# Shaping an antibody against a YlbF family regulator

The target is a YlbF family regulator from Bacillota, or possibly one domain of it. The binding site is almost entirely helical, mixing glutamines and charged residues with hydrophobic patches.

Target sequence: MFFEFKEGSFLALIEKAKELGREIKNSSEYQDLKKKEQGLSDDPEAKEILEQVQQVQQQLESAQNMGMQPDQEQINQFNELRQQMHQNDTVSAFAQAQQDLNELMKQVNQAITDGIEEASEDTE

Starting antibody Fv: VH: EVKLEESGGGLVQPGGSMKLSCVASGFDLSKFLMNWVRQSPEKGLDWVAEILSKKYGAVTHYAESVKGRFTISRDDSKNSVYLQMNNLRPEDTGIYYCTPDDYIFLYWGQGTLVTVSA VL: DVVMTQTPLSLPVSLGDQASISCRSSQSLDDGLGINDLHWFLQKPGQSPKLLIYKVSNRASGVPERFSGSGSGTDFTLKISRVEAEDLGVYFCSQSNLLTITFGGGTKLEIK

Co-folded model of the target and the binder:
């Protein structure tokens, strides 16, 4: 009885966490992100931009490791890439969808914290 | 040597208008996405507006607080960016900087002071 | 819009102390694309902002090794291992994305 009661409580907690995961999957934010990911797969220009963004990040990290800053030509390329990102609606839509999901997840985490603190906020 | 020089600030009454200029030297502004950022004692630094290069349609974007009142523009033949400010409010008071979006915001001008007071 | 919150607002130090400045964003800056950038700027009295740290942890040219940046998600930190007189001023964090650029409210580093 003692073991079963403790194990049952642990299993119930895990099942509630899985239920939460299923609800997150059904959210408009998660589904919108998946739709925008498919949009990236269908847009060769967006894929090229994303590859260049990763290269810029690597260039900046490599420059720091060698005690150098990007030269003027690299700065011009970085600005050009920023403009390409602004122009590509697929990249912009994906970035927004990812931020929307991140905001949902922040709210979910806060609700979990609130639930723990409500149980301990006994004013009696 | 890259330099940005803002000008056109001054004292103006609420509801008034003013046009700021930013002249670049030491780089070709025509290829750059350019921003206006302002600084006030009460709000610190806040972004105001951006304009893309003509290659990317010179598309503009604005902070919500200035939409409909401010217009950013460029004149690449003069290596310059402008900010037309209409229907000015006391909360628009601050030092206005122009800066290229070079991913890291390396270059800033000295700024030009705009004071909006009754 | 992404709100950037800096703490403390004022940080009195003695020369040679360690200093730590926090910057928190209202949304995660982890986008998997590198679109959201976090930077640190130093503004000395009577001067415009100058880039100090870019993309969380990369020192700008001429910035001493005593400055370091770290963090991810919503929490970012600028540390100064041994404060020198030339480090005094106001520190700002900023983030940019395709839609906006936003700044923290600033942290004034000053002598006790």
């Amino acid at each position: 009885m003692f073991f079963e009661f403790k194990e049952g409580s642990f299993l119930a907690l895990i099942e509630k966490a899985k239920e939460l995961g299923r609800e997150i999957k059904n959210s408009s934010e998660y589904q919108d992100l998946k739709k925008k990911e498919q949009g990236l797969s269908d847009d060769p220009e967006a894929k090229e931009i994303l590859e260049q963004v990763q290269q810029v990040q690597q260039q900046l990290e490599s420059a720091q490791n060698m005690g150098m800053q990007p030269d003027q030509e690299q700065i011009n390329q970085f600005n050009e890439l920023r403009q390409q990102m602004h122009q590509n609606d697929t990249v912009s839509a994906f970035a927004q969808a990812q931020q929307d999901l991140n905001e949902l997840m922040k709210q979910v985490n806060q609700a979990i914290t609130d639930g723990i603190e409500e149980a301990s906020e006994d004013t009696e | 040597e890259v330099k940005l020089e803002e000008s056109g600030g001054g004292l103006v009454q609420p509801g008034g208008s003013m046009k700021l200029s930013c002249v670049a030297s030491g780089f070709d502004l025509s290829k750059f996405l350019m921003n206006w950022v302002r600084q006030s004692p009460e709000k610190g630094l806040d972004w105001v507006a951006e304009i893309l290069s003509k290659k990317y349609g010179a598309v503009t974007h604005y902070a919500e607080s200035v939409k409909g009142r401010f217009t950013i523009s460029r004149d690449d033949s003069k290596n310059s960016v402008y900010l037309q400010m209409n229907n000015l409010r006391p909360e628009d008071t601050g030092i206005y900087y122009c800066t290229p979006d070079d991913y890291i915001f390396l270059y800033w001008g000295q700024g030009t002071l705009v004071t909006v007071s009754a | 819009d992404v709100v950037m919150t800096q703490t403390p607002l004022s940080l009195p130090v003695s020369l040679g102390d360690q200093a730590s400045i926090s910057c928190r964003s209202s949304q995660s800056l982890d986008d998997g694309l590198g679109i959201n950038d976090l930077h640190w700027f130093l503004q000395k009295p009577g001067q415009s902002p100058k880039l100090l740290i870019y993309k969380v942890s990369n020192r700008a040219s001429g910035v001493p090794e005593r400055f370091s940046g770290s963090g991810s998600g919503t929490d970012f930190t600028l540390k100064i291992s041994r404060v020198e007189a030339e480090d005094l001023g106001v520190y700002f964090c900023s983030q940019s994305n395709l839609l906006t650029i936003t700044f923290g409210g600033g942290t004034k580093l000053e002598i006790k």

H: and L: mark the antibody's heavy and light chains, each numbered sequentially; unprefixed residues belong to the target. All structures here are models, and every effect on binding is computed from them rather than measured.

## 1. H:Phe32Tyr

Problem: What does adding a hydroxyl in CDR-H1, H:Phe32Tyr, do?

Solution: Predicted binding is essentially unchanged. The phenylalanine rests against Asn76 and Asn79; tyrosine keeps the Asn79 contact and hydrogen-bonds to Gln72 and Asn76. These bonds may merely replace bonds to water. The starting antibody remains the working design.

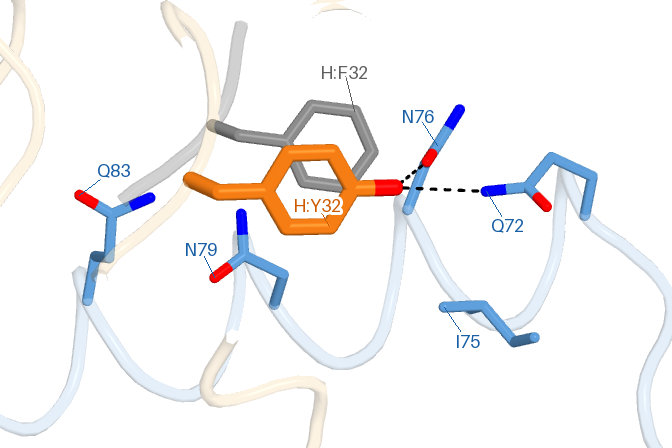
H:Phe32Tyr near Gln72, Asn76 and Asn79, with the old side chain gray, the new one orange and target residues blue. In every panel, a dashed line is a polar contact in that particular model; the text goes by what most predictions agree on, which may be fewer bonds.

## 2. L:Asp31Ser

Problem: Does removing a CDR-L1 charge with L:Asp31Ser matter?

Solution: The mutant is expected to bind about equally well and is not kept. Aspartate only grazes Phe94 and Gln98, so there seems little to lose. Serine makes no lasting contact, and H:Tyr107 loses its hydrogen bond to Gln72.

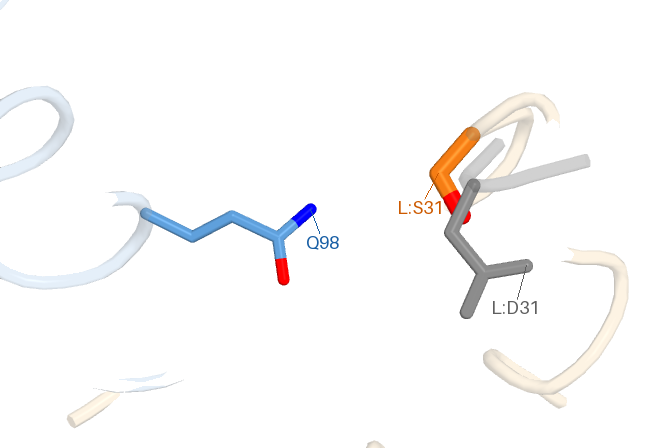
L:Asp31Ser near Gln98, with the old binder overlaid on the new pose.

## 3. H:Tyr103Arg

Problem: How does H:Tyr103Arg, in CDR-H3, fare?

Solution: It is predicted to diminish binding. Tyrosine lies against Phe78, whereas the arginine mutant cannot be placed reliably. A flexible, charged chain is probably a poor substitute for a ring on this hydrophobic surface.

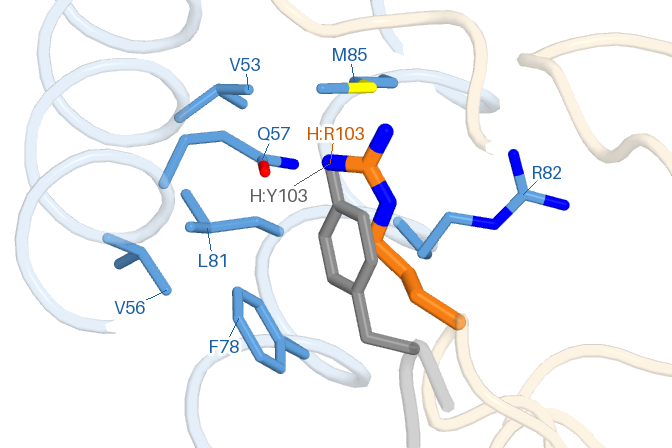
H:Tyr103Arg with Gln57, Phe78, Arg82 and Met85.

## 4. H:Tyr56Pro

Problem: What follows from H:Tyr56Pro in CDR-H2?

Solution: The mutant is far less likely to bind, by the model. Tyrosine lies along Glu80, Gln83, Gln84 and Gln87, hydrogen-bonding to Glu80 and, through the backbone, to Gln87. No dependable pose emerges for proline, which lacks that reach and may distort the loop.

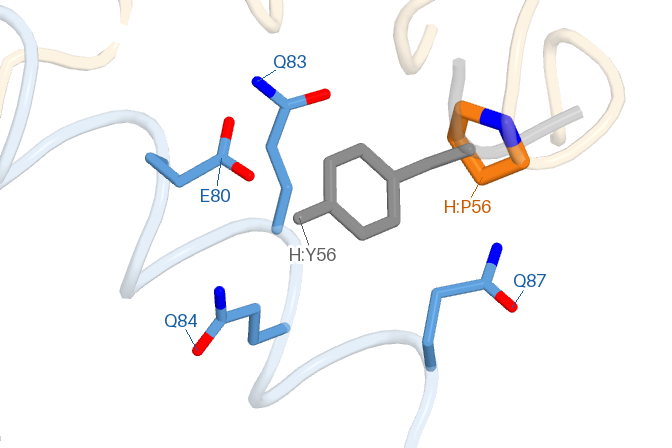
H:Tyr56Pro laid onto the earlier pose, beside Glu80, Gln83, Gln84 and Gln87.

## 5. L:Asp31Glu

Problem: What if a CDR-L1 acid grows longer, as in L:Asp31Glu?

Solution: This is predicted to boost binding, and the mutant becomes the working design. Aspartate brushes Phe94 and Gln98, glutamate only Gln98, while H:Leu33 gains contact with His86. These small differences do not clearly explain the gain.

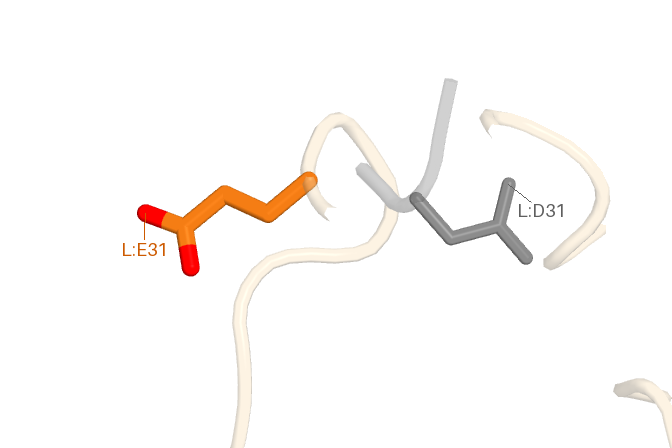
L:Asp31Glu, with the old binder overlaid on the new pose and no target residue close enough to draw.

## 6. H:Asp101Glu

Problem: What does the same lengthening do in CDR-H3, with H:Asp101Glu?

Solution: The mutant is expected to be a stronger binder and is carried forward. Glutamate keeps the salt bridge to Arg82 and hydrogen-bonds to His86, giving up aspartate's packing on Arg82 and backbone bond to Asn79.

The pose shifts, and hydrogen bonds form from H:Tyr56 to Gln84, H:Asp102 to Asn79 and H:Tyr103 to Gln64. Meanwhile H:Phe32 and H:Leu33 release Asn79, and H:Asp102 leaves Ile75. The longer side chain may let both loops settle more favorably.

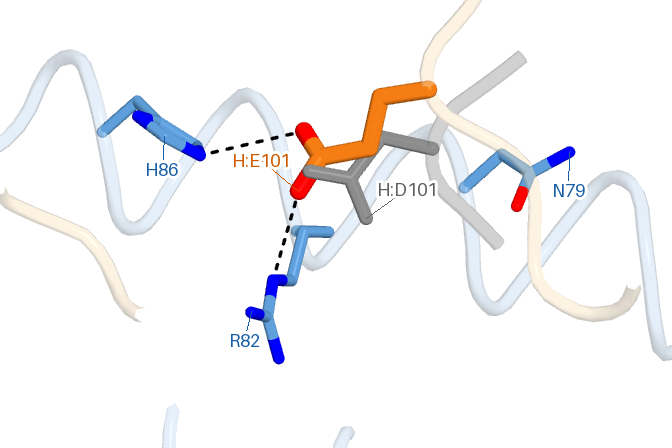
H:Asp101Glu with Asn79, Arg82 and His86.

## 7. H:Tyr56His + H:Tyr103Trp

Problem: Can other rings serve in CDR-H2 and CDR-H3, as in H:Tyr56His + H:Tyr103Trp?

Solution: The pair is predicted to bind worse and is dropped. Histidine keeps the Glu80 hydrogen bond but trades the Gln84 bond for one to Gln87, where packing is lost. Tryptophan retains tyrosine's contacts with Leu60, Gln64, Ile75, Phe78 and Asn79 and also spreads onto Gln57 and Glu61. Broader contact does not ensure a better design, though neither mutation can be blamed alone.

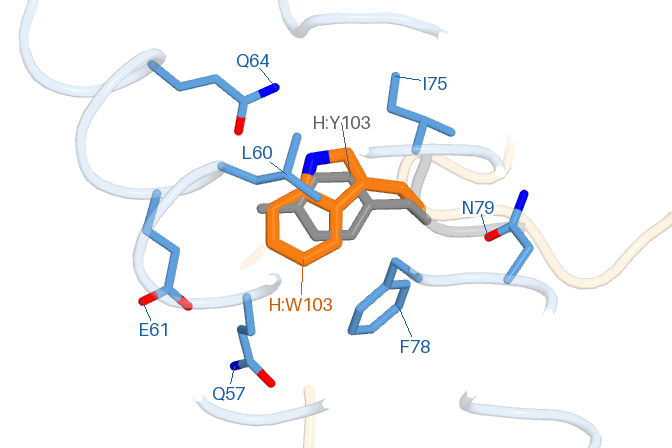
H:Tyr103Trp with Gln57, Leu60, Glu61, Gln64, Ile75 and Phe78.

## 8. H:Ser53His + H:Tyr56Thr

Problem: How does CDR-H2 respond to H:Ser53His + H:Tyr56Thr?

Solution: The mutant is expected to be a much weaker binder. Serine holds Gln83 through side-chain and backbone hydrogen bonds, beside the helix face that tyrosine covers. The new pose is uncertain, but histidine could crowd Gln83, and threonine may be too short to cover that face.

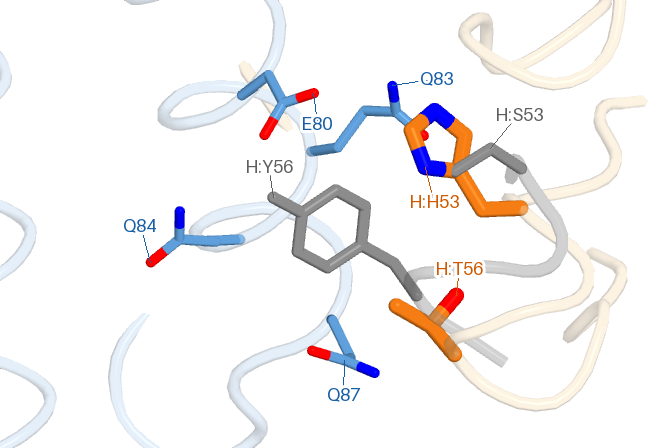
H:Ser53His + H:Tyr56Thr laid onto the earlier pose, beside Glu80, Gln83, Gln84 and Gln87.

## 9. L:Ser96Arg

Problem: What does a positive charge in CDR-L3, L:Ser96Arg, bring?

Solution: It makes binding less likely, by the model. Serine scarcely meets Arg82, while arginine puts a like charge close to it, suggesting repulsion. Elsewhere, H:His61 engages His86 as H:Leu33 leaves it, and L:Gln27 loses Gln99.

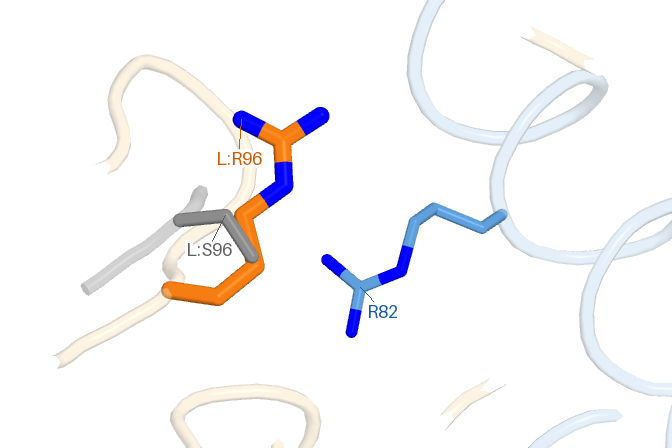
L:Ser96Arg beside Arg82.

## 10. L:Asp37Phe

Problem: What happens when L:Asp37Phe swaps a CDR-L1 acid for a ring?

Solution: Predicted binding diminishes sharply. The salt bridge to Arg82 gives way to packing against Phe78, and the hydrogen bonds from H:Asp102 to Asn79 and H:Tyr103 to Gln64 disappear. The ring apparently cannot make up for depriving Arg82 of a countercharge.

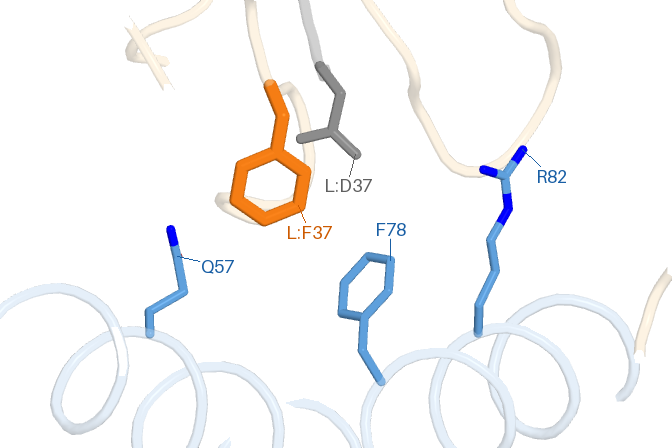
L:Asp37Phe with Gln57, Phe78 and Arg82.

## 11. L:Leu33Val + L:Ile35Leu

Problem: Does reshaping CDR-L1 with L:Leu33Val + L:Ile35Leu make a difference?

Solution: The pair is predicted to bind better and enters the working design. Valine keeps Phe94 and exchanges Leu50 for Ala95. Leucine loses isoleucine's backbone bond to Arg82 but extends from Met85 onto Val53, Gln57 and Phe78. A closer hydrophobic fit plausibly outweighs L:Lys55 now lying near the like-charged Arg82, although the two mutations' contributions cannot be separated.

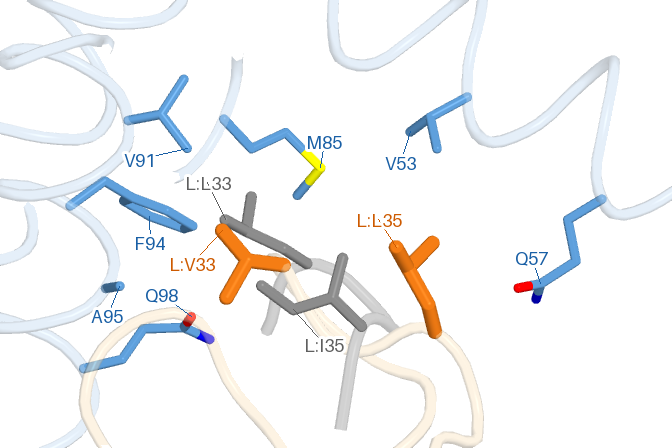
L:Leu33Val + L:Ile35Leu with Val53, Gln57, Met85, Phe94 and Ala95.

## 12. H:Leu52Tyr + H:Ser53Tyr

Problem: What comes of adjacent rings in CDR-H2, H:Leu52Tyr + H:Ser53Tyr?

Solution: This mutant is predicted to bind far worse. Leucine sits against His86 and Gln87, and serine bonds to Gln83. The model finds no trustworthy arrangement for the tyrosines, perhaps because together they are too bulky this close to the helix.

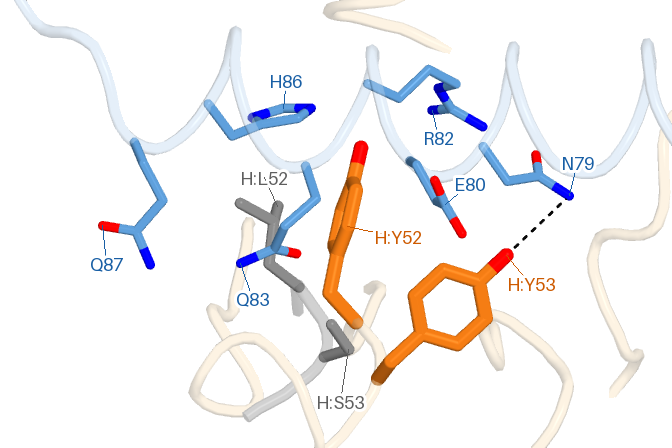
H:Leu52Tyr + H:Ser53Tyr near Gln83, His86 and Gln87.

## 13. H:Phe105Met

Problem: How does a flexible side chain in CDR-H3, H:Phe105Met, perform?

Solution: It is expected to give a much weaker binder. Neither residue steadily touches the target, yet H:Tyr103 loses its hydrogen bonds to Gln64 and Asn79, and framework residue L:Tyr54 loses its bond to Gln64. The phenylalanine may brace the loop from behind.

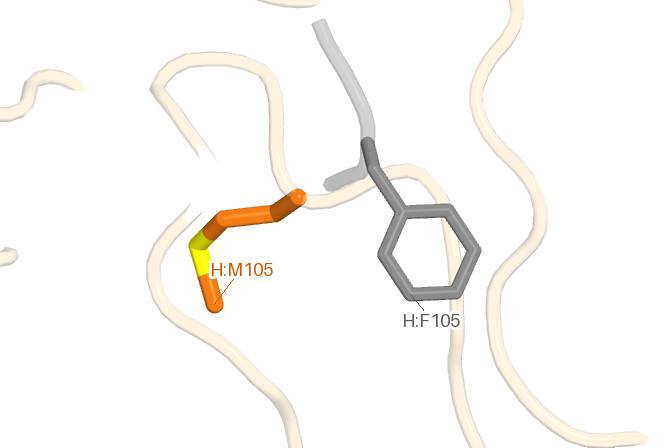
H:Phe105Met, with no target residue close enough to draw.

## 14. H:Leu52Met + H:Tyr56Asn

Problem: What is the effect of H:Leu52Met + H:Tyr56Asn in CDR-H2?

Solution: Binding becomes much less likely, by the model. Methionine preserves leucine's packing on His86 and Gln87. Asparagine still bonds to Glu80 and touches Gln83, but lets go of Gln84 and Gln87. That points toward the missing ring, though the pairing leaves the cause unproven.

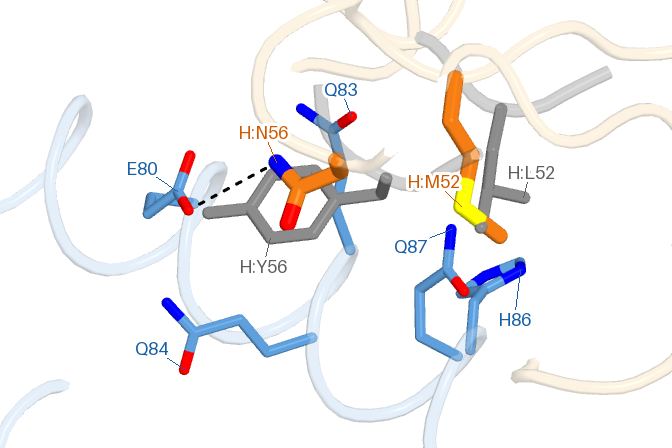
H:Leu52Met + H:Tyr56Asn with Glu80, Gln83, Gln84, His86 and Gln87.

## 15. H:Tyr103Lys

Problem: Where does H:Tyr103Lys, in CDR-H3, lead?

Solution: It is predicted to diminish binding greatly. Tyrosine covers Leu60, Ile75 and Phe78 and bonds to Gln64 and Asn79; lysine merely skims Asn79. L:Tyr54 also loses its Gln64 bond. As with arginine, a charged chain seems ill suited to this patch.

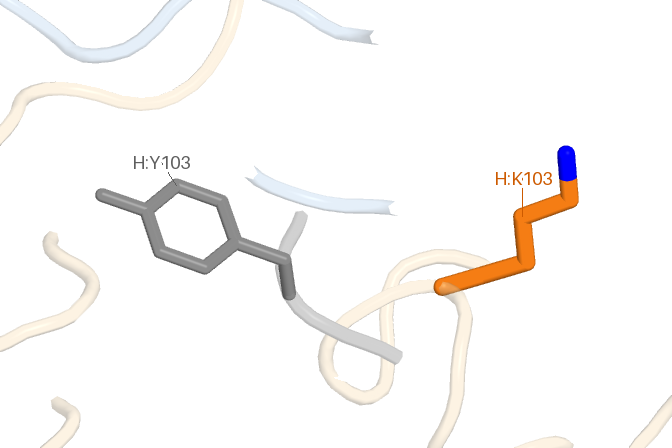
H:Tyr103Lys, with the old binder overlaid on the new pose and no target residue close enough to draw.

## What the target wants

The best design carries H:Asp101Glu + L:Asp31Glu + L:Leu33Val + L:Ile35Leu. It is predicted to bind far better than the start, with a confidently modelled interface.

Final sequence: VH: EVKLEESGGGLVQPGGSMKLSCVASGFDLSKFLMNWVRQSPEKGLDWVAEILSKKYGAVTHYAESVKGRFTISRDDSKNSVYLQMNNLRPEDTGIYYCTPEDYIFLYWGQGTLVTVSA VL: DVVMTQTPLSLPVSLGDQASISCRSSQSLDEGVGLNDLHWFLQKPGQSPKLLIYKVSNRASGVPERFSGSGSGTDFTLKISRVEAEDLGVYFCSQSNLLTITFGGGTKLEIK

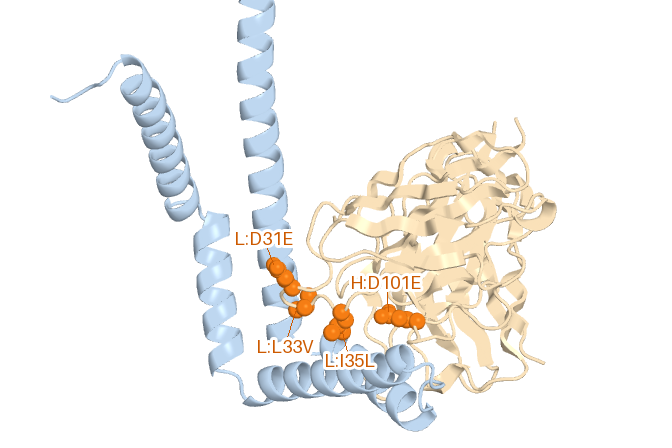
The final complex, with the target pale blue, the binder pale orange and changed side chains as orange spheres.

The predictions favor acids around Arg82, supplied by H:Glu101 and L:Asp37. They favor H:Tyr56 along the helix from Glu80 to Gln87, and H:Tyr103 over Leu60, Ile75 and Phe78, with a hydrogen bond to Gln64. Small, polar H:Ser53 suits Gln83, with H:Leu52 against His86 and Gln87. The aliphatic pair L:Val33 and L:Leu35 fits the hydrophobic surface around Val53, Met85 and Phe94. H:Phe105 and L:Glu31 are preferred despite little or no direct contact.

The predictions argue against arginine at L:96, positive charge at H:103, a ring in place of L:Asp37, and mutants that enlarge H:Ser53 or replace H:Tyr56, although most of those CDR-H2 mutations are seen only in pairs.